# Refining an antibody Fv against a 2Fe-2S ferredoxin-type protein

The target is a 2Fe-2S ferredoxin-type domain-containing protein from Pseudomonadota.

Target sequence: MTRVLFVAPDGSEREAMAEDGHSLMETALRHGIDAISADCGGGCSCATCHVLVDPVWVDRLAPMNETESLMLEFVEDRQDNSRLSCQIELHPLLEGLRVILPSGGG

Starting Fv, with heavy (H:) and light (L:) chains each numbered sequentially: VH: EVQLQQSGPELEKPGASVKISCMASGYTFTDYNMNWVKQSNGKSLEWIGNILPYKDYTRYNQKFKDKATLTVDKSSSTAYMQLKSLTSEDSAVYYCARPGDSPEEGGILAYWGQGTSVTVSS VL: DIVMTQSPATLSVTPGDRVSLSCRASQSIYEYLHWYQQKSHESPRLLIKYASESVIPSRFSGSGSGSDFTLSINSVEPEDVGVYYCQNSKTIVLTFGSGTKLEIK

In silico complex, binder last:
């Protein structure tokens, strides 16, 4: 089990426990984190599962592939640390991973 | 004590390839990214990329994507960087470097190897 | 890529001087800025992390946030001769400034 922290726009944190190999999106949905949508079911065909990853963690994540990079171009507030949560595979070296939920609700 | 021991100096001809090693000790090799940095003309520093041995995840500075290949040998706790199609512009000192001890120090280069000089003649 | 601009390129000082080295990022990097010292024939050494957190208690202190950062040396000693680099870690591609060479005069 790997502990992940979801940071809301107001700064509040919600803790979730992830199983190895599960996506961040799956972990968020299991824990009722509403800011993450799973419209594409994790197929990386839409940008509704967008999160901001704390920069100190980005190089422990599975590398972004071309498909994710293209989908992120449709994200309104894309930043250098933007990822699609469906593309983030959790593993033990991510213990304490912090991600920032987007503020844009929509 | 964290130690990063790099292979010795290389003298190569244009068009050749070279493989530099970085042997790690004093920590769990698979738990930390290994970064590679190029220092040109004794001053200019450029990040080449990194590799996370636990999953073999690699990231490259786009400038070096077609020049450098990063690999690891987990059994010997050794990271490697291969540079191909060498030109005089590849002449530099190359460092391996590891992040700080805590996860929050992932973007920091806290431990450095001694450097490997690569010289590409003519 | 985020461009890190350091100034001055060379700083010649007298032992005991208080000095400041400037580093500016081409866009905001918040506090994801680190400082390194490289002495002649040595590898770089981390001095300051996250703009202001000293790695070892010393005469070195860092300040700034966003895009403008300063490394201060309270009282320069001869052993401080070397090149000082700032480094961005806000982005996947880590980028370094061109360095400020500190000399004793």
């Amino acid at each position: 089990m790997t502990r992940v922290l979801f940071v809301a726009p107001d700064g509040s944190e919600r803790e979730a426990m992830a199983e190895d190999g599960h996506s961040l999106m799956e972990t968020a949905l299991r824990h009722g984190i509403d800011a993450i949508s799973a419209d594409c079911g994790g197929g990386c065909s839409c940008a509704t599962c967008h999160v901001l990853v704390d920069p100190v963690w980005v190089d422990r994540l599975a590398p972004m592939n071309e498909t994710e990079s293209l989908m992120l171009e449709f994200v309104e507030d894309r930043q250098d640390n933007s990822r699609l949560s469906c593309q983030i595979e959790l593993h033990p070296l991510l213990e304490g991973l912090r991600v920032i939920l987007p503020s844009g609700g929509g | 004590e964290v130690q990063l021991q790099q292979s010795g100096p290389e003298l190569e001809k244009p068009g050749a390839s070279v493989k530099i090693s970085c042997m790690a000790s004093g920590y769990t090799f698979t738990d930390y990214n290994m970064n590679w940095v190029k220092q040109s003309n004794g001053k200019s520093l450029e990040w080449i990329g990194n590799i996370l041995p636990y999953k073999d995840y690699t990231r490259y500075n786009q400038k070096f994507k077609d020049k450098a290949t990063l690999t690891v040998d987990k059994s010997s706790s050794t990271a490697y960087m291969q540079l191909k199609s060498l030109t005089s512009e590849d002449s530099a000192v190359y460092y391996c470097a590891r992040p700080g001890d805590s996860p929050e120090e992932g973007g920091i280069l806290a431990y450095w190897g001694q450097g490997t000089s690569v010289t590409v003649s003519s | 890529d985020i461009v890190m601009t350091q100034s001055p390129a060379t700083l010649s000082v007298t032992p005991g001087d208080r000095v400041s080295l400037s580093c500016r990022a081409s866009q905001s990097i918040y506090e994801y800025l680190h400082w390194y010292q490289q002495k002649s024939h040595e590898s770089p050494r981390l001095l300051i992390k996250y703009a202001s957190e000293s790695v070892i208690p010393s005469r070195f202190s860092g300040s700034g946030s966003g895009s403008d950062f300063t490394l201060s040396i309270n009282s320069v000693e001869p052993e401080d001769v070397g090149v000082y680099y700032c480094q961005n870690s806000k982005t996947i591609v880590l980028t370094f400034g061109s360095g400020t060479k500190l000399e004793i005069k």

All structures and changes in binding described here are computed predictions, and none has been measured experimentally.

## Mutant 1: H:p.Asn33Arg

The replacement H:p.Asn33Arg is predicted to destabilize the complex greatly. In CDR-H1, H:Asn33 hydrogen-bonds to both the side chain and the backbone of target Asp59. Arginine might seem a natural partner for that acid, but the mutant cannot be placed reliably on the target. The long side chain probably lacks room, and the starting design is retained.

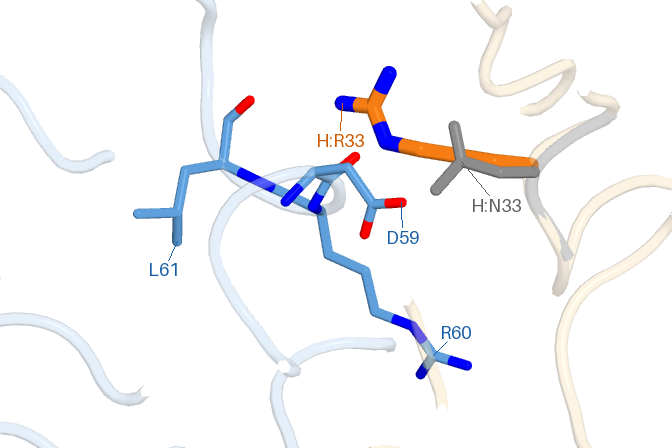
H:p.Asn33Arg is overlaid on the earlier pose, with the old side chain gray, the new one orange and target Asp59, Arg60 and Leu61 blue. These views use one predicted model apiece and draw its polar contacts as dashes; the text follows the consensus of the predictions, so the two can differ.

## Mutant 2: H:p.Asn33Asp

At the same position, H:p.Asn33Asp is predicted to stabilize the complex. Aspartate rests against target Asp59, giving up asparagine's hydrogen bonds and bringing like charges together. Meanwhile, H:Arg59 gains contact with target Val58 but loses its bond to the backbone of target Asp59. These contacts do not readily explain the gain. The mutant becomes the best design so far.

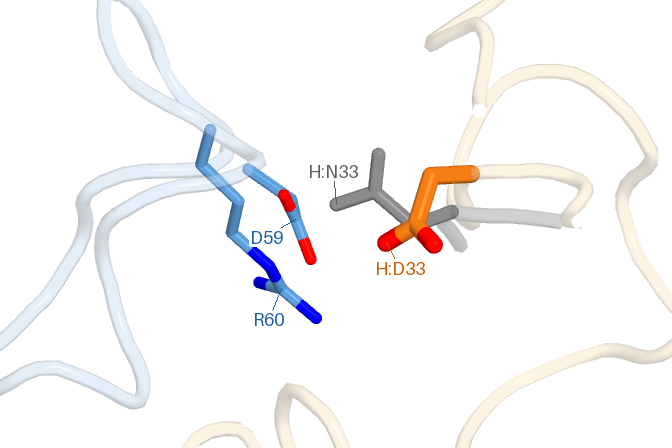
H:p.Asn33Asp is shown beside target Asp59 and Arg60.

## Mutant 3: H:p.Tyr32Phe

Predicted stability hardly changes with H:p.Tyr32Phe. Either ring at this CDR-H1 position only grazes target Arg60, so the hydroxyl appears to contribute little. A new contact between H:Pro103 and target Arg60 brings no clear benefit, and tyrosine stays.

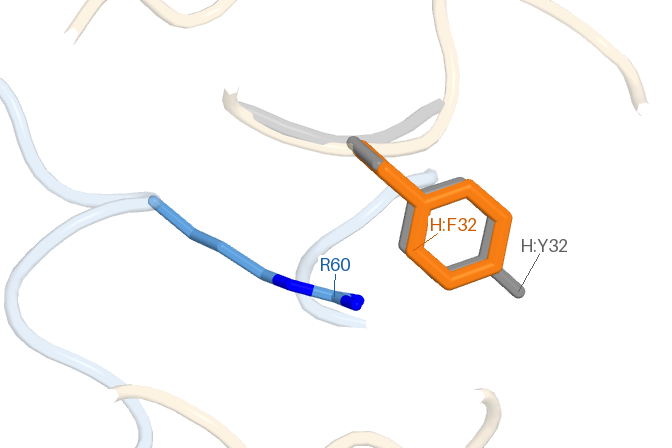
H:p.Tyr32Phe appears with target Arg60.

## Mutant 4: H:p.Arg59Tyr

H:p.Arg59Tyr is predicted to destabilize the complex severely and is discarded. From CDR-H2, H:Arg59 lies against target Val58 and hydrogen-bonds to the backbone of target Val58 and Leu61, despite the like charge of target Arg83 nearby. The mutant has no dependable binding geometry. Tyrosine probably cannot reproduce the way a flexible arginine donates hydrogen bonds to several backbone carbonyls.

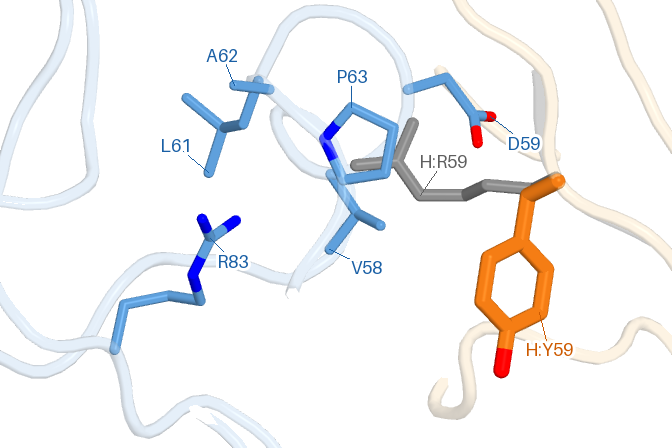
H:p.Arg59Tyr is superimposed on the earlier pose near target Val58, Asp59, Leu61 and Arg83.

## Mutant 5: H:p.Asn50Asp

A large destabilization is predicted for H:p.Asn50Asp, so asparagine remains. H:Asn50, in CDR-H2, hydrogen-bonds to target Asp59, whereas the mutant's placement is uncertain. The likely cause is that a donor gives way to a negative charge facing another carboxylate. The same exchange helps at H:33, which shows how differently two positions around one target residue can behave.

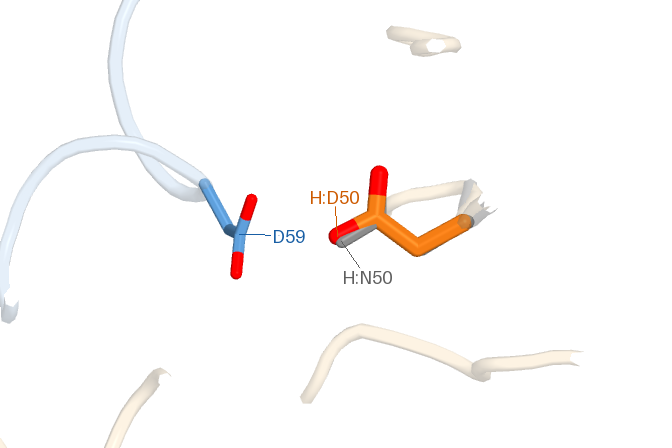
H:p.Asn50Asp is laid onto the earlier pose beside target Asp59.

## Mutant 6: H:p.Asp33Pro

Introducing H:p.Asp33Pro is predicted to stabilize the complex, and proline joins the best design so far. It preserves the contact with target Asp59 while removing the adjacent negative charge. With proline ahead of aspartate, aspartate ahead of asparagine and arginine far behind, a compact fit seems to matter more here than hydrogen bonding or complementary charge.

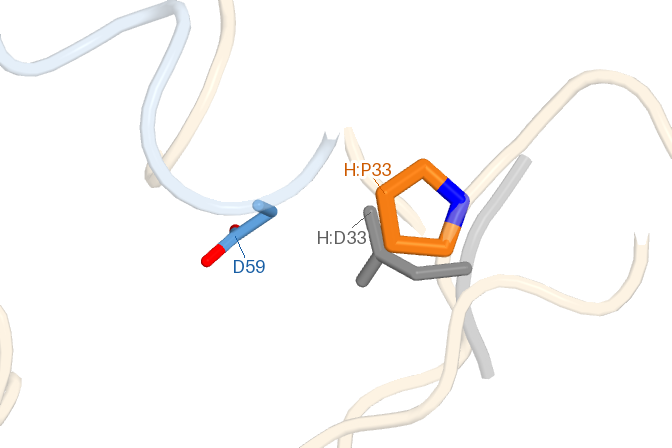
H:p.Asp33Pro is drawn with target Asp59.

## Mutant 7: H:p.Glu104Tyr

H:p.Glu104Tyr is predicted to leave stability about the same. The CDR-H3 glutamate scarcely reaches target Val56, while tyrosine settles against target Trp57 in the same helix. An added aromatic contact thus need not improve a design, and the replacement is not kept.

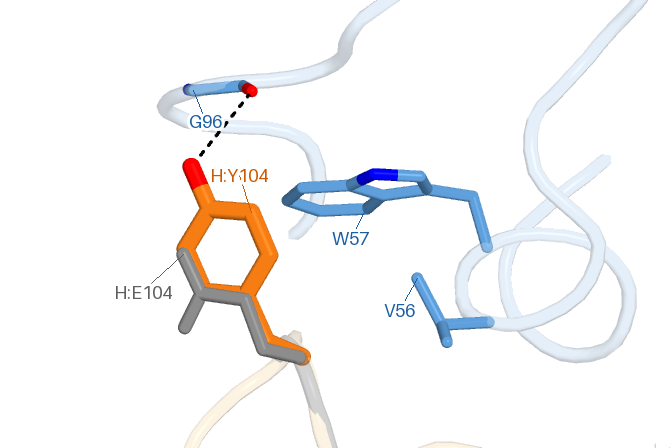
H:p.Glu104Tyr is shown near target Val56, Trp57 and Gly96.

## Mutant 8: H:p.Asn50Ser

The prediction for H:p.Asn50Ser is essentially neutral. Serine, like asparagine, hydrogen-bonds to target Asp59. H:Arg59 trades its bonds to the backbone of target Val58 and Leu61 for a salt bridge with target Asp59, and no longer sits close to target Arg83. Together with mutant 5, this suggests that H:50 suits an uncharged hydrogen-bond donor. Asparagine is retained.

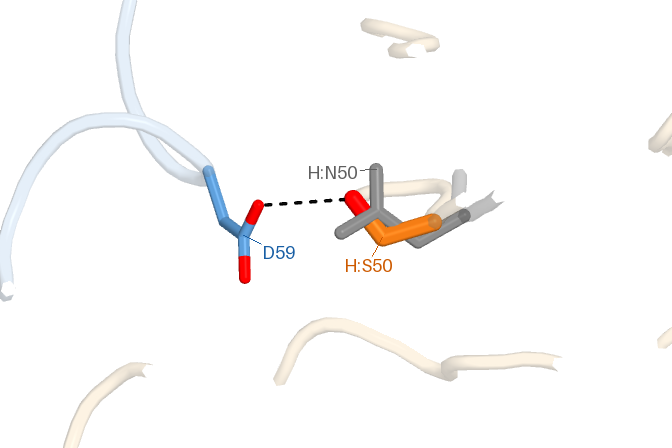
H:p.Asn50Ser appears beside target Asp59.

## Mutant 9: L:p.Tyr32Val/L:p.Thr91Lys

The pair L:p.Tyr32Val/L:p.Thr91Lys is predicted to destabilize the complex. In CDR-L1, L:Tyr32 hydrogen-bonds to target Asp54 and leans on target Pro55, while the shorter valine holds no lasting contact. In CDR-L3, lysine touches target Asp80 as threonine does, without forming a salt bridge. H:Arg59 also gains a salt bridge with target Asp59 and loses its bond to the backbone of target Leu61. Losing the tyrosine contacts is a plausible cause, although the replacements are not tested separately. Neither is kept.

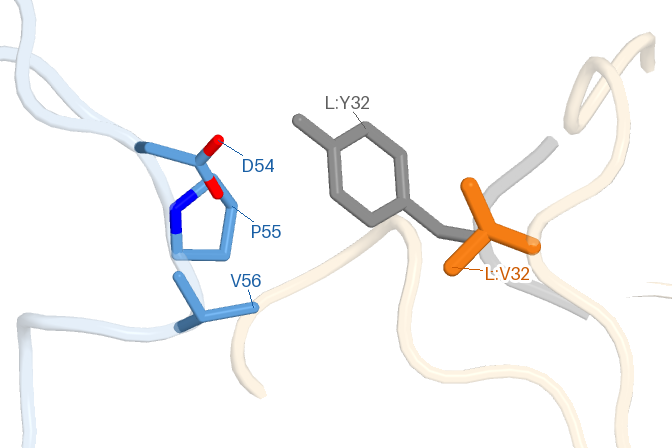
L:p.Tyr32Val is shown with target Asp54, Pro55 and Val56.

## Mutant 10: H:p.Tyr57Val/H:p.Arg59Lys

Together, H:p.Tyr57Val/H:p.Arg59Lys are predicted to destabilize the complex greatly. H:Tyr57 in CDR-H2 covers target Arg60, Leu61, Ala62 and Pro63, while H:Arg59 bonds to the neighboring target backbone. No convincing arrangement emerges for the mutant. Valine offers much less surface, and lysine keeps the charge without arginine's broad array of donors. Either loss or both could be responsible, and the pair is dropped.

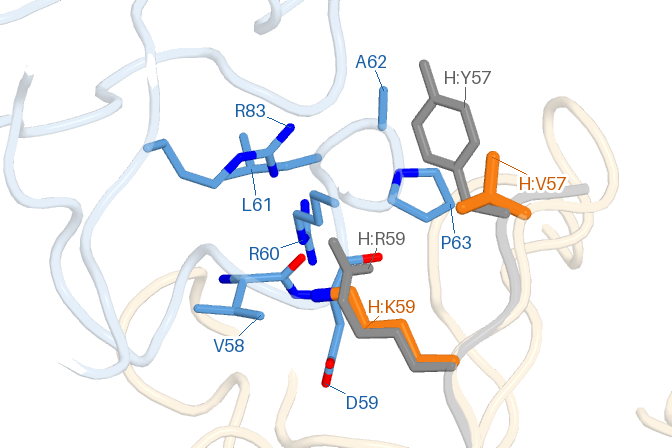
H:p.Tyr57Val/H:p.Arg59Lys is overlaid on the earlier pose beside target Val58 through Pro63 and Arg83.

## Mutant 11: H:p.Tyr57Trp/L:p.Leu94Lys

The combination H:p.Tyr57Trp/L:p.Leu94Lys is predicted to stabilize the complex. Tryptophan keeps tyrosine's contacts from target Arg60 through Pro63, and its larger ring system also reaches target Glu89 and His91. In CDR-L3, a leucine with no persistent target contact becomes a lysine that forms a salt bridge with target Asp59.

Elsewhere, L:Tyr50 gains contact with target Val56, while packing is lost between H:Leu52 and target Leu93 and between H:Arg59 and target Val58. Both the broader aromatic surface and the new charge pair may help, but their shares cannot be separated. Both replacements enter the best design so far.

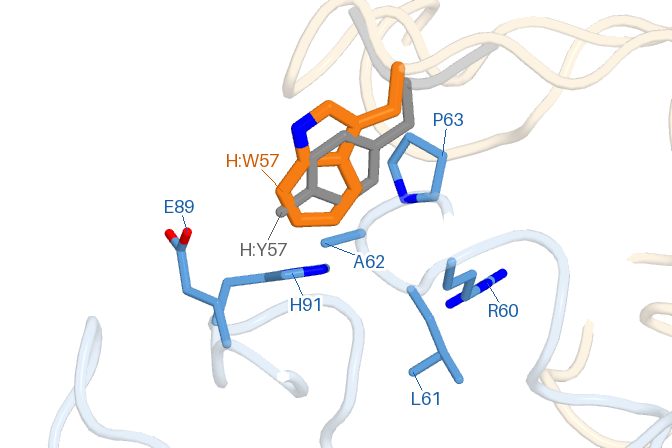
H:p.Tyr57Trp is drawn with target Arg60 through Pro63, Glu89 and His91.

## Mutant 12: L:p.Tyr32His

With L:p.Tyr32His, predicted stability stays roughly level, and tyrosine is kept. Histidine still lies against target Pro55 but lacks the hydrogen bond to target Asp54. The bond from the L:Ile92 backbone to target Asp80 also disappears. Compared with the valine in mutant 9, this hints that a ring against the proline matters more than the hydrogen bond.

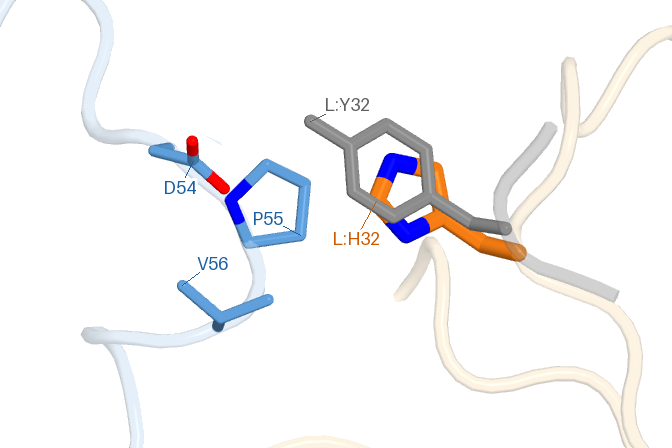
L:p.Tyr32His appears near target Asp54, Pro55 and Val56.

## Mutant 13: L:p.Tyr50Phe

L:p.Tyr50Phe is predicted neither to stabilize nor to destabilize the complex appreciably. Both rings at this CDR-L2 position meet target Val56, a nonpolar contact that should not require a hydroxyl. H:Pro103 picks up a contact with target Arg60, again without evident benefit. The replacement is not adopted.

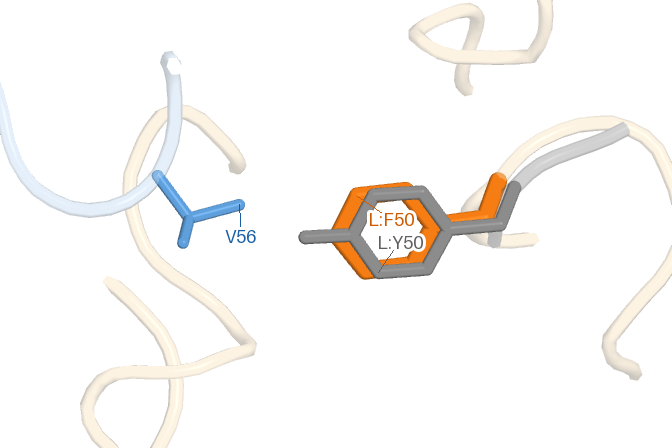
L:p.Tyr50Phe is shown beside target Val56.

## Mutant 14: H:p.Tyr32Phe

Repeated on the best design so far, H:p.Tyr32Phe again has little predicted effect. Tyrosine and phenylalanine both merely brush target Arg60, so the position seems to remain peripheral with proline as its neighbor. Tyrosine stays.

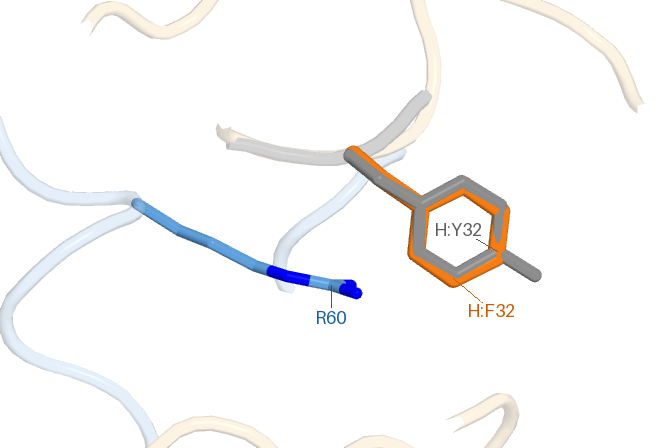
H:p.Tyr32Phe is drawn next to target Arg60.

## Mutant 15: L:p.Thr91Ser

No clear change in stability is predicted for L:p.Thr91Ser. Serine maintains threonine's contact with target Asp80, although the L:Ile92 backbone loses its hydrogen bond to that residue. Neither this bond nor threonine's methyl group appears essential, and the design is left as it is.

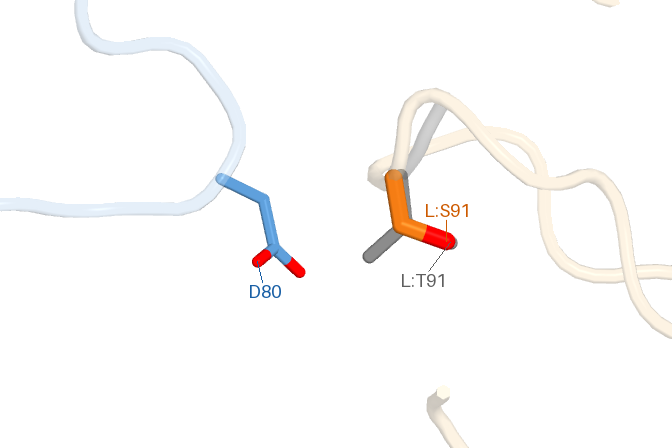
L:p.Thr91Ser appears with target Asp80.

## Mutant 16: H:p.Leu52Asn/H:p.Lys55Asn

The double replacement H:p.Leu52Asn/H:p.Lys55Asn is predicted to destabilize the complex severely. In CDR-H2, H:Leu52 rests against target Arg60, and H:Lys55 forms a salt bridge with target Glu89 while touching target His91. H:Asn52 only skims target Asp59 and Arg60, and H:Asn55 has no consistent partner.

Neighbors lose packing too: H:Asn50 with target Asp59, H:Tyr54 with target Pro92 and H:Trp57 with target Arg60. A new bond from H:Arg59 to the backbone of target Ala62 does not compensate. Removing nonpolar surface and a charge pair probably loosens the whole loop's fit, though neither replacement can be blamed alone. Both are discarded.

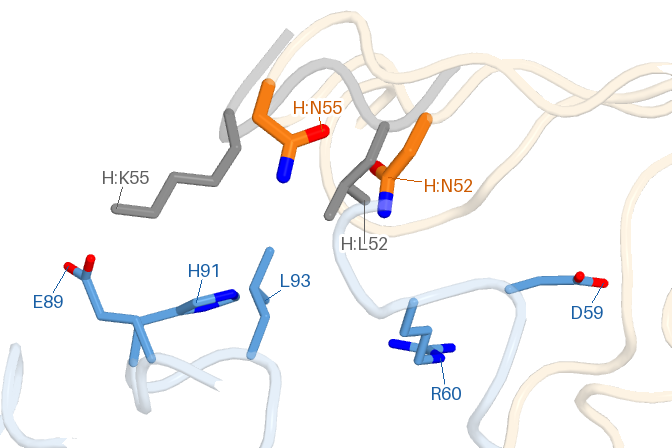
H:p.Leu52Asn/H:p.Lys55Asn is shown with target Asp59, Arg60, Glu89, His91 and Leu93.

## Mutant 17: L:p.Ile92Ala

The complex is predicted to be about equally stable with L:p.Ile92Ala. The CDR-L3 isoleucine bonds to target Asp80 through its backbone, whereas alanine makes only a glancing contact with target Val58. L:Gln27 gains a hydrogen bond to target Asp80, which may offset the loss. Isoleucine is retained.

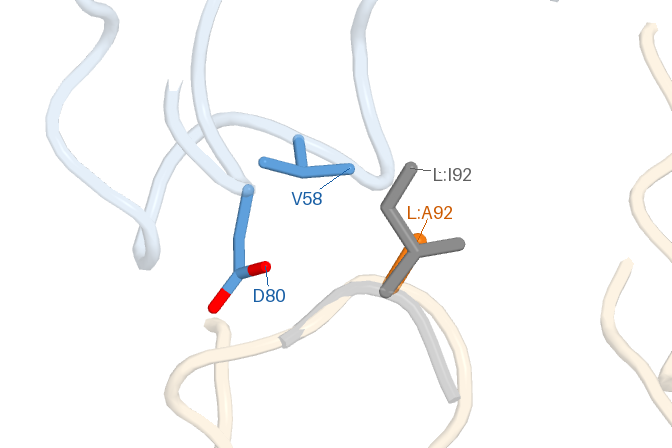
L:p.Ile92Ala is drawn near target Val58 and Asp80.

## Mutant 18: H:p.Glu104Trp

H:p.Glu104Trp leaves predicted stability nearly unchanged and is not carried forward. Where glutamate hardly meets target Val56, tryptophan spreads across target Asp54, Val56, Trp57 and Arg98. H:Pro103 gains contact with target Arg60, and target Asp80 exchanges its bond to the L:Ile92 backbone for a salt bridge with L:Lys90. As with tyrosine here, the contacts do not explain why the extra packing brings no gain.

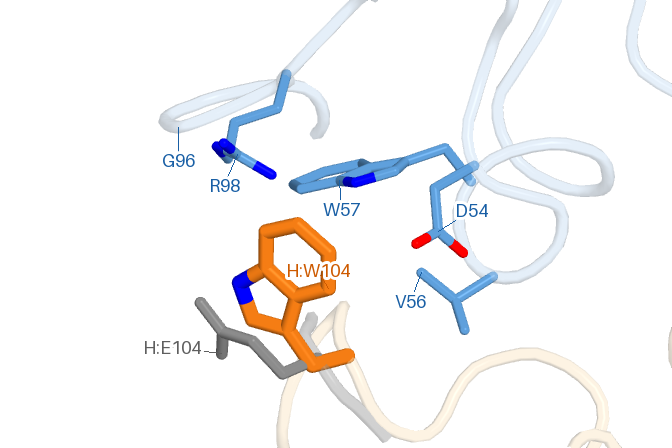
H:p.Glu104Trp appears with target Asp54, Val56, Trp57, Gly96 and Arg98.

## The resulting design

The best design overall is mutant 11, which carries H:p.Asn33Pro/H:p.Tyr57Trp/L:p.Leu94Lys relative to the start. Its complex is predicted to be far more stable than the starting one, and its interface is modelled with confidence.

Final sequences: VH: EVQLQQSGPELEKPGASVKISCMASGYTFTDYPMNWVKQSNGKSLEWIGNILPYKDWTRYNQKFKDKATLTVDKSSSTAYMQLKSLTSEDSAVYYCARPGDSPEEGGILAYWGQGTSVTVSS VL: DIVMTQSPATLSVTPGDRVSLSCRASQSIYEYLHWYQQKSHESPRLLIKYASESVIPSRFSGSGSGSDFTLSINSVEPEDVGVYYCQNSKTIVKTFGSGTKLEIK

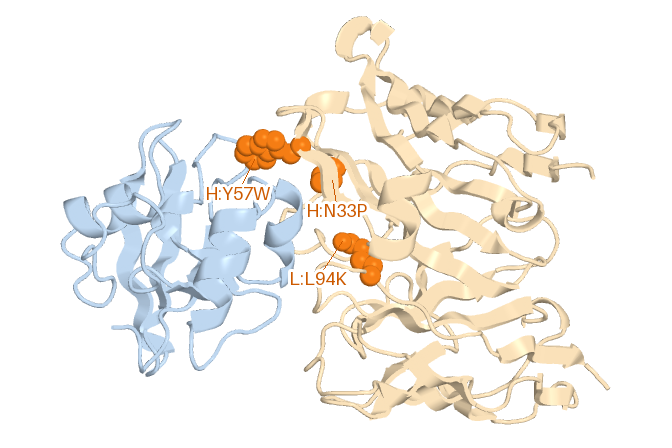
The final complex is shown with the target pale blue, the binder pale orange and the side chains that differ from the start as orange spheres.

## What this target wants from a binder

The predictions favor surrounding target Asp59 with a compact residue at H:33, preferably proline, and a neutral donor such as asparagine or serine at H:50. Lysine at L:94 adds a salt bridge to the same acid, although its benefit is seen only together with H:Trp57.

CDR-H2 appears to carry much of the interface. The favored arrangement has arginine at H:59 bonding to the target backbone and a large aromatic at H:57 covering target Arg60 through Pro63. It also keeps nonpolar H:Leu52 against target Arg60 and positive H:Lys55 paired with target Glu89. H:Tyr54, never varied, covers target His91 through Leu93. On the light chain, a ring at L:32 against target Pro55 seems useful.

The predictions disfavor arginine at H:33, aspartate at H:50, tyrosine at H:59 and the paired replacements that strip CDR-H2 of packing surface and polar contacts. They offer little reward for aromatics at H:104 or for trimming H:32, L:50, L:91 or L:92.